User: The target is the tRNA-binding domain of Enterococcus faecalis methionine--tRNA ligase.

Target sequence: DFDKVELKVAEVIDCKKVKGADKLLQFRLDAGDENHRQILSGIAEFYPDPAALIGKKVVIVANLKPRKMRGQISQGMILSAESPEGKLQIVEAPKEMPNGAGIA

Starting nanobody, numbered sequentially along the chain: QVQLVESGGGLVQAGGSLRLSCTASGRTSSVYSVAWFRQAPGKERDRVSAIQLILGSTWYHDSVKGRFTISRDNAKNTVYLQMNSLKPEDTAVYYCAASITNVIRTTTIYDYWGQGTQVTVSS

Computed backbone of the complex, before any changes:
Amino acid sequence: DFDKVELKVAEVIDCKKVKGADKLLQFRLDAGDENHRQILSGIAEFYPDPAALIGKKVVIVANLKPRKMRGQISQGMILSAESPEGKLQIVEAPKEMPNGAGIA
Amino acid sequence: QVQLVESGGGLVQAGGSLRLSCTASGRTSSVYSVAWFRQAPGKERDRVSAIQLILGSTWYHDSVKGRFTISRDNAKNTVYLQMNSLKPEDTAVYYCAASITNVIRTTTIYDYWGQGTQVTVSS
């Protein structure tokens, strides 16, 4: 049921802070599906200017059941890298990679 | 809106084992990581271990690495801390905490906390 994680490339179409939830960013993503996805991610403290993420290609876990977070639906999880020093950065794919591309 | 309840604490001889449980209720789908903290009298609260609930990634403080194992049972909304080879310095109140963020290695603020369970390791 959750034995295989499916990873996909997705383009950040919009990204903004969630009103009333200081830790959450609201992402609208093109993951190659018919409709864009919404993903909520608790990384706001690491990205004080969320608009700078628009246009980036990110990697998502694409096969999660939707989750309700602070009254909104999240349709996946955006992957982040964490350094031993405590730095965080979203995992990015090359800009030329098409939306929805699989990761192996 | 998430409640966490710890259980499994107690008194154990040095070298012994205990398994702590942290069971979540409420809006549990909003949390992506769980950590165990501990606090001995007169000391700061320290993070012992953490698990990311989606990918299963784990983190351990060096002082417990190799002796403690964090695991999860998503069907039961429960996270476990298996504590083996216990030492008197492991004596503390153990707290579970949950976060809406999926990061576990960096220091983060935890959104929900349990009441704590006492672990006492006698020499």
């Amino acid at each position: 049921d959750f034995d295989k994680v499916e990873l996909k490339v997705a383009e950040v179409i919009d990204c903004k802070k969630v009103k009333g939830a200081d830790k959450l960013l609201q992402f609208r993503l093109d993951a190659g599906d018919e409709n864009h996805r919404q993903i909520l991610s608790g990384i706001a403290e690491f990205y004080p200017d969320p608009a700078a993420l628009i246009g980036k290609k990110v990697v998502i876990v694409a096969n999660l059941k939707p989750r309700k977070m602070r009254g909104q639906i999240s349709q996946g999880m955006i992957l982040s890298a964490e350094s031993p020093e405590g730095k965080l950065q979203i995992v990015e794919a090359p800009k030329e990679m098409p939306n929805g591309a699989g990761i192996a | 809106q998430v409640q966490l309840v710890e259980s499994g604490g107690g008194l154990v001889q040095a070298g012994g084992s205990l398994r702590l449980s942290c069971t979540a209720s409420g809006r549990t789908s909003s949390v992506y990581s769980v950590a165990w903290f501990r606090q001995a009298p007169g000391k700061e609260r320290d993070r012992v271990s953490a698990i990311q609930l989606i990918l299963g990634s784990t983190w351990y403080h060096d002082s417990v690495k190799g002796r403690f194992t964090i695991s999860r049972d998503n069907a039961k909304n429960t996270v476990y801390l298996q504590m083996n080879s216990l030492k008197p310095e492991d004596t503390a109140v153990y707290y579970c905490a949950a976060s809406i963020t999926n990061v576990i290695r960096t220091t983060t603020i935890y959104d929900y906390w349990g009441q704590g369970t006492q672990v006492t390791v006698s020499s």

Expert: All structures and binding effects described here are predicted rather than measured.

User: What happens with the binder replacements L to F at position 55, R to K at 105 and D to E at 111?

Expert: The modelled interaction gets weaker. F55 in CDR2 adds packing against target V61 and L79, and K105 in CDR3 still holds target E82, but E111 loses the salt bridge to target K23. That loss may outweigh the gains, though no replacement is isolated.

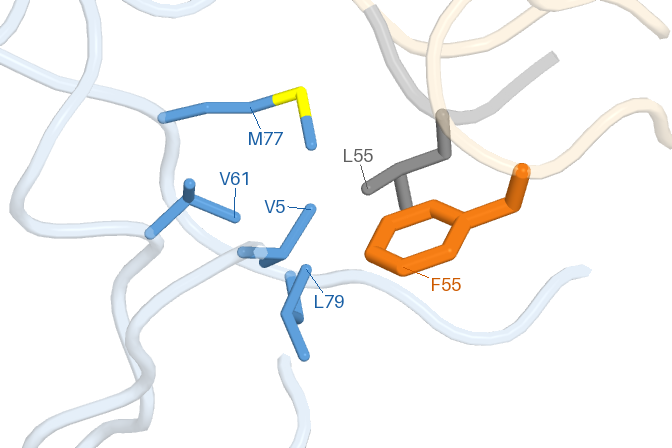
L to F at 55 near target V5, V61, M77 and L79, with the old side chain gray, the new orange and the target blue. Throughout, dashed lines are the polar contacts of just the one model drawn; only those that persist from model to model count as bonds in the text.

User: What about S to R at position 30 and T to R at 101?

Expert: This mutant underperforms badly in silico and cannot be placed reliably. Binder S30 and T101 originally rest against target M69 and G42, respectively, where arginines may be too bulky.

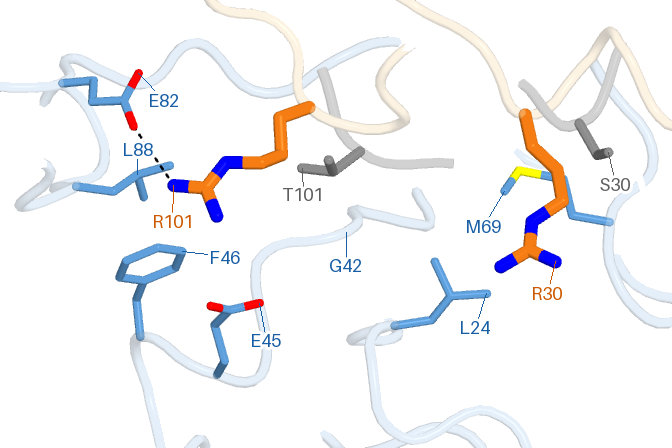
S to R at 30 and T to R at 101, near target G42, E45 and M69.

User: And L to M at position 55 with I to Y at 100?

Expert: The pair is expected to reduce affinity. In the baseline, L55 meets target V5 and M77, and I100 meets target K23 and L24. The mutant's placement is too uncertain to show what changes.

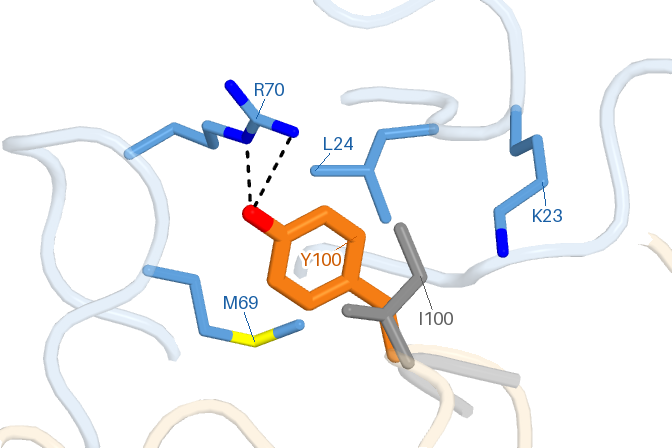
I to Y at 100, near target K23, L24, M69 and R70.

User: Y to Q at position 32, L to F at 55 and V to L at 103?

Expert: The modelled interaction gets much weaker, with no dependable binding geometry. Removing the CDR1 ring that lies against target R67 and M77 could matter, as could enlarging the other two side chains.

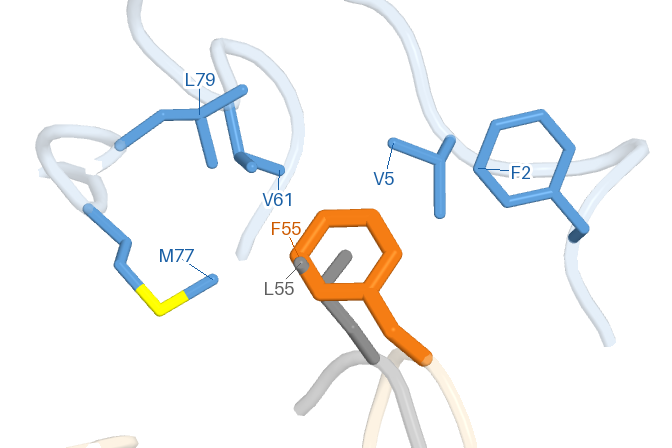
L to F at 55, near target F2, V5, V61, M77 and L79.

User: How about S to D at position 29 and V to Q at 103?

Expert: This mutant outperforms in silico and becomes the baseline. Binder Q103 keeps valine's packing against target E82 and L88, reaches target I43 and hydrogen-bonds to target S80. D29 gives up serine's hydrogen bonds, so glutamine looks the likelier contributor, although the two change together.

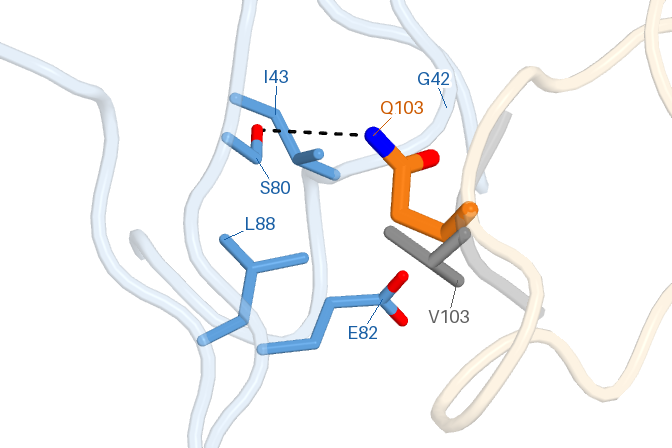
V to Q at 103, near target I43, S80, E82 and L88.

User: S to G at position 30, V to T at 31 and Y to E at 32?

Expert: Together they are expected to enhance affinity, and all carry forward. The binder shifts, E32 forms a salt bridge with target R67, and D29 engages target K68, R70 and G71. G30 and T31 make little contact. An acidic CDR1 plausibly suits this basic stretch.

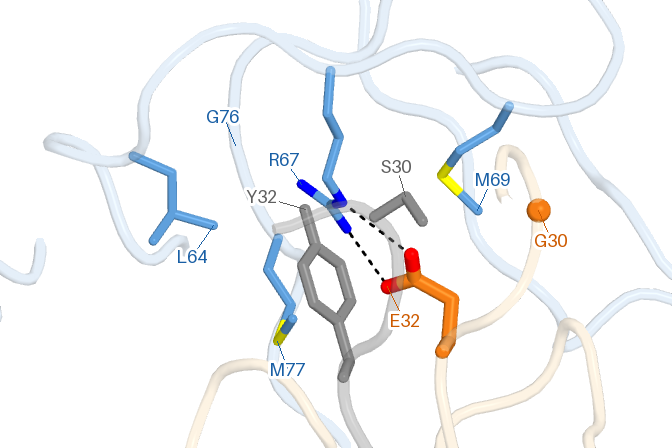
Y to E at 32 and S to G at 30, near target R67, M69 and M77.

User: L to I at position 55, T to A at 101 and T to S at 108?

Expert: The mutant underperforms in silico. Binder I55 retains target M77 and S108 gains a hydrogen bond to target E45, but A101 no longer reaches target K23, and D29 loses target K68 and G71. Those losses may tip the balance.

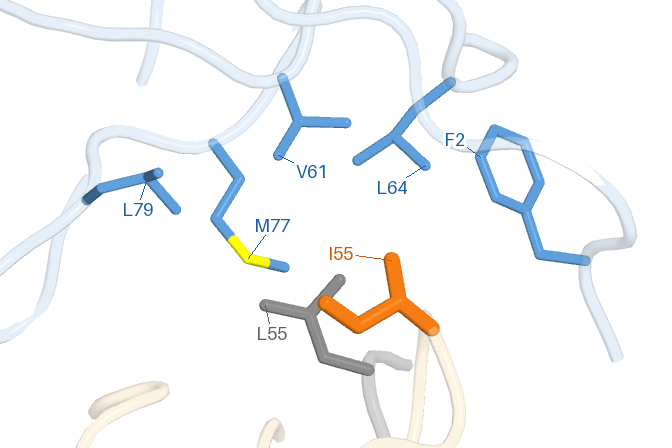
L to I at 55, near target V61, L64, M77 and L79.

User: What follows from I to L at position 104 and D to R at 111?

Expert: A large reduction in affinity is expected, and the binding arrangement is uncertain. Binder D111 pairs with target K23, so reversing its charge probably brings repulsion. I104 binds target E82 through its backbone, which leucine could in principle preserve.

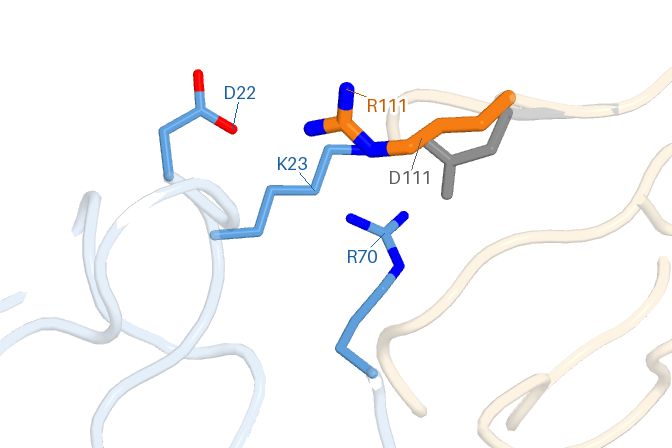
D to R at 111, overlaid on the baseline pose near target D22, K23 and R70.

User: N to S at position 102 and R to Y at 105?

Expert: Predicted affinity is essentially unchanged, so the baseline stays. Either residue at 102 only grazes target M77, while Y105 keeps arginine's packing and backbone hydrogen bond with target E82, which may explain the tolerance.

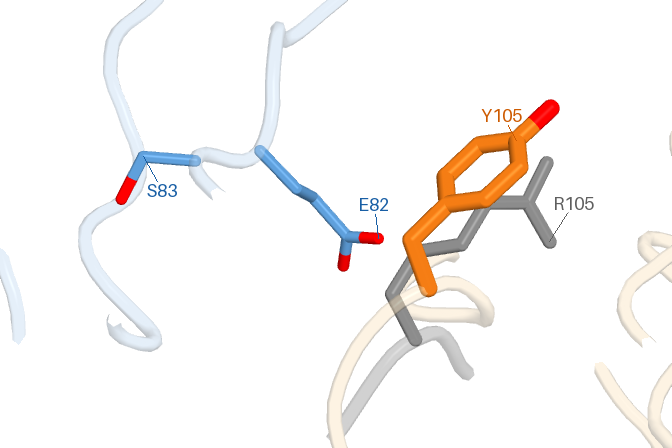
R to Y at 105, beside target E82 and S83.

User: What does T to Q at position 101 do?

Expert: The modelled interaction gets stronger, making this the baseline. Q101 still lies against target K23 and G42, and adds hydrogen bonds to target E45 and the G42 backbone. Its longer reach probably brings these partners within range. Binder R105 also gains a salt bridge to target E82.

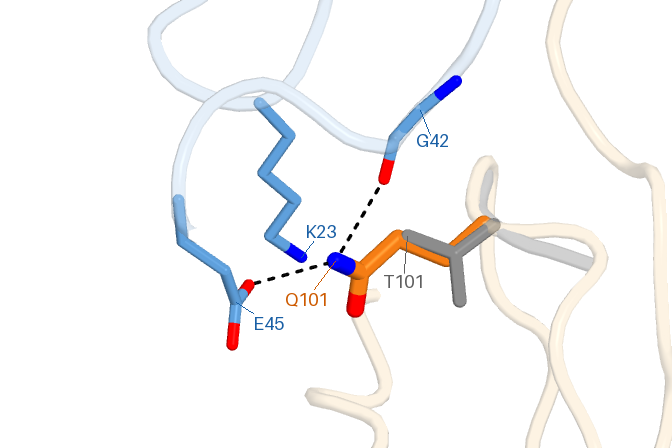
T to Q at 101, near target K23, G42 and E45.

User: E to Y at position 32, N to S at 102 and Q to G at 103?

Expert: In silico, this mutant underperforms by a wide margin. Y32 touches target R67 without the salt bridge, and G103 loses glutamine's hydrogen bond to target G42 and most of its packing. S102 remains peripheral, so the other two are likelier causes.

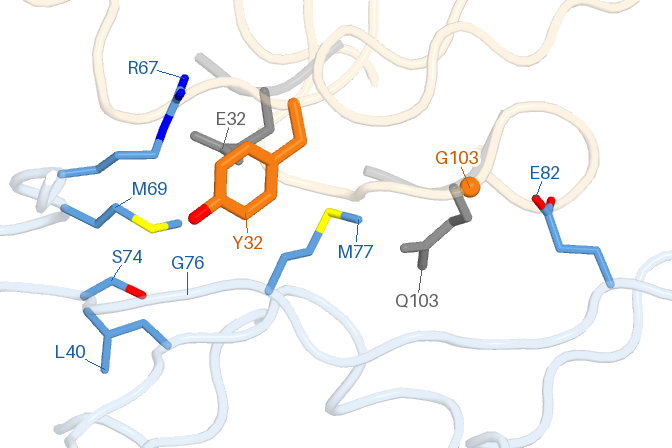
E to Y at 32 and Q to G at 103, near target R67, M69 and E82.

User: And D to E at position 29 with R to M at 105?

Expert: These are expected to reduce affinity. E29 still rests against target K68. M105 keeps the backbone hydrogen bond to target E82 and reaches target P84, but loses the salt bridge, suggesting that charge is useful in this baseline.

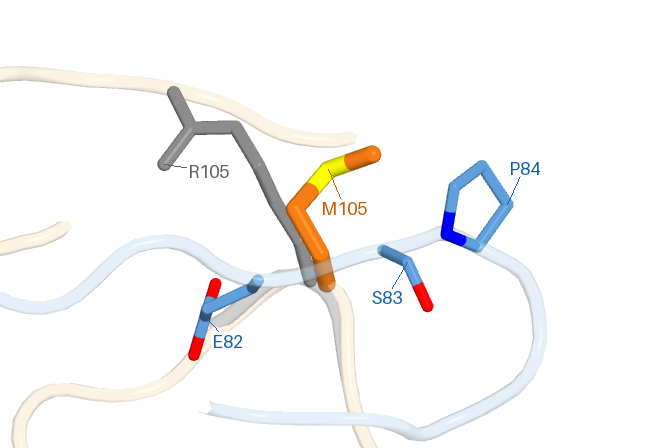
R to M at 105, beside target E82, S83 and P84.

User: I to P at position 104 and D to S at 111?

Expert: The modelled interaction becomes far weaker, leaving no trustworthy structure. Proline lacks the amide hydrogen that binder I104 probably donates to target E82, and serine cannot reproduce D111's salt bridges to target K23 and R70. Either could be costly.

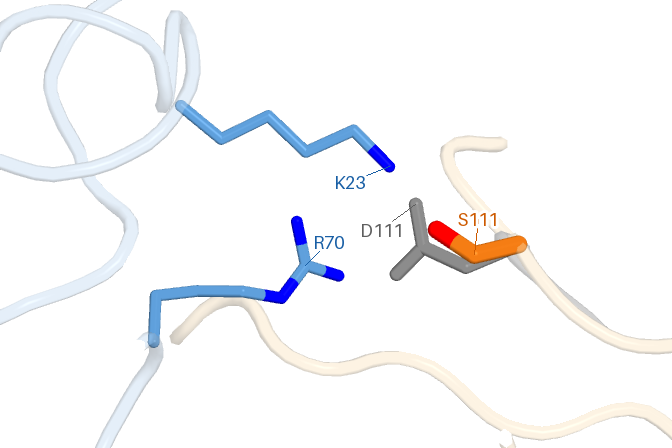
D to S at 111, overlaid on the baseline pose near target K23 and R70.

User: How does N to Q at position 102 fare?

Expert: It underperforms in silico. Where asparagine only brushes target M77, glutamine hydrogen-bonds to target S80 and the I78 backbone. However, binder R105 loses its salt bridge and I109 its backbone bond to target K23. Fitting the longer side chain may disturb the rest of CDR3.

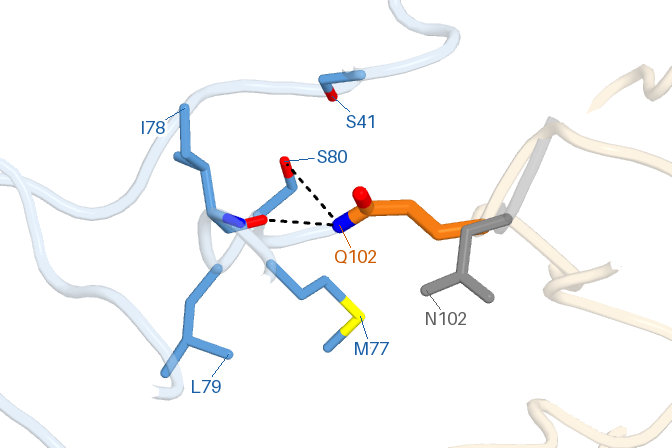
N to Q at 102, near target M77, I78 and S80.

User: Q to L at position 103?

Expert: This replacement is expected to reduce affinity sharply. Leucine keeps contact with target E82 and L88 and adds F46, but cannot hydrogen-bond to the target's G42 backbone. Binder T106 also loses its bond to target G86. Hydrophobic packing apparently cannot substitute for the amide here.

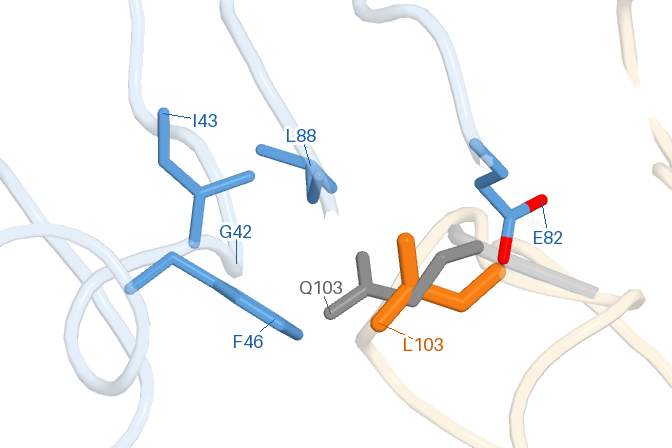
Q to L at 103, near target G42, F46, E82 and L88.

User: N to E at position 102, I to M at 104 and I to R at 109?

Expert: The modelled interaction gets much weaker, and the contacts cannot be read reliably. Binder I109 lies against target K23, so arginine might be repelled there. The longer side chains at 102 and 104 could also contribute.

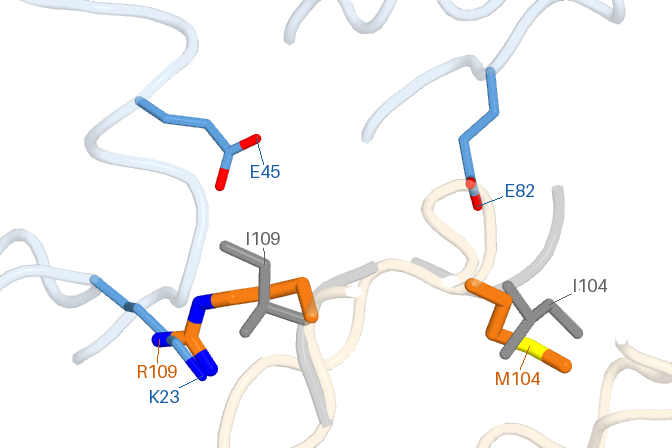
I to R at 109 and I to M at 104, overlaid on the baseline pose near target K23, E45 and E82.

User: What about D to Q at position 29?

Expert: The mutant underperforms in silico. Aspartate sits against target K68, whereas glutamine only skims target R67 and K68, and binder E32 loses its packing with target M69. A negative charge may help seat CDR1 on this basic patch.

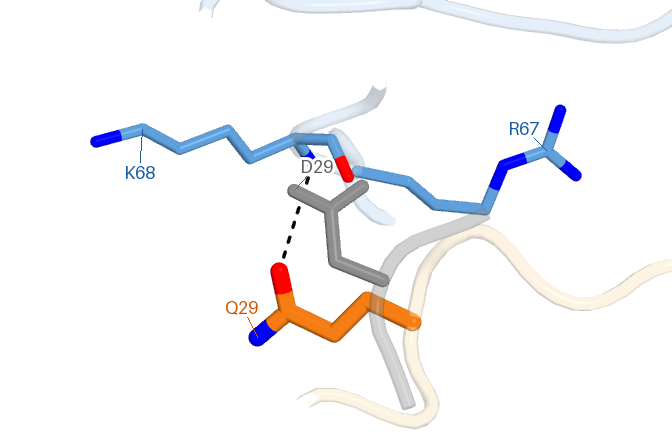
D to Q at 29 near target R67 and K68, with the old binder overlaid on the new pose.

User: L to E at position 55 and R to Y at 105?

Expert: They are expected to reduce affinity greatly, with no clear placement emerging. E55 would put a charge against hydrophobic target M77. Y105 is tolerated in an earlier mutant, but here it removes a salt bridge to target E82, so both may matter.

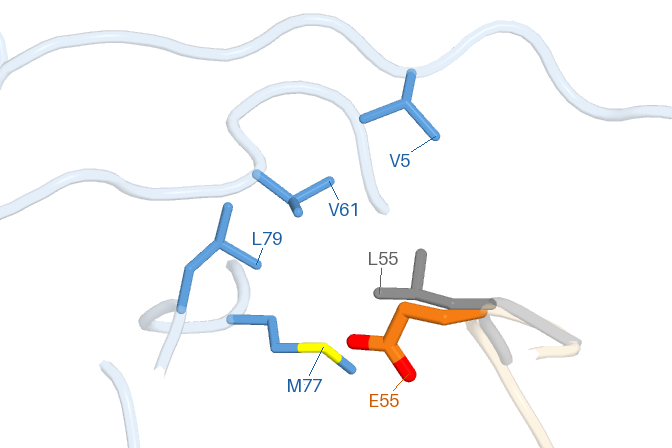
L to E at 55, overlaid on the baseline pose near target V5, V61, M77 and L79.

User: Which design is best overall, and what does this target want?

Expert: The best carries D29, G30, T31, E32, Q101 and Q103. It far outperforms the start in silico, with a moderately confident predicted interface.

Final sequence: QVQLVESGGGLVQAGGSLRLSCTASGRTDGTESVAWFRQAPGKERDRVSAIQLILGSTWYHDSVKGRFTISRDNAKNTVYLQMNSLKPEDTAVYYCAASIQNQIRTTTIYDYWGQGTQVTVSS

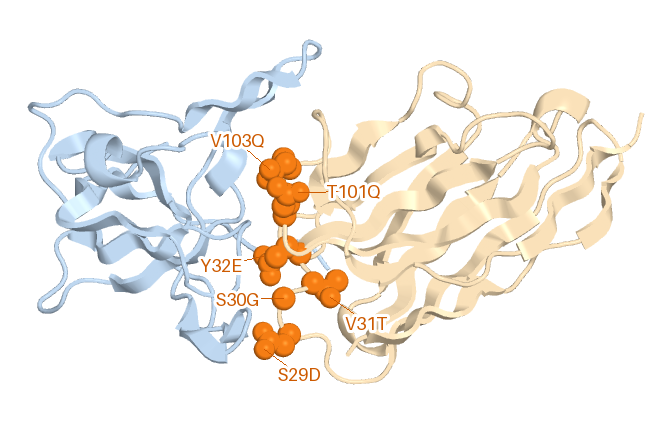
The final complex, with the target pale blue, the binder pale orange and side chains that differ from the start as orange spheres.

The predictions favor glutamines at binder positions 101 and 103, combining packing with hydrogen bonds around target G42 and E45. Single replacements support both. They also favor acidic residues facing the target's basic ones: binder D29 by target K68, E32 by target R67, and D111 by target K23 and R70. Of these, only position 29 is varied alone.

Binder I54 and L55 provide hydrophobic packing around target M77, while I100 and I109 lie against target K23. The backbone of binder positions 104 to 106 holds target E82, with R105 adding a salt bridge.

The predictions argue against leucine at 103 and glutamine at 29 or 102. Less directly, combined replacements suggest avoiding the loss of D111, a negative charge at 55, proline at 104, and arginine at 30, 101 or 109.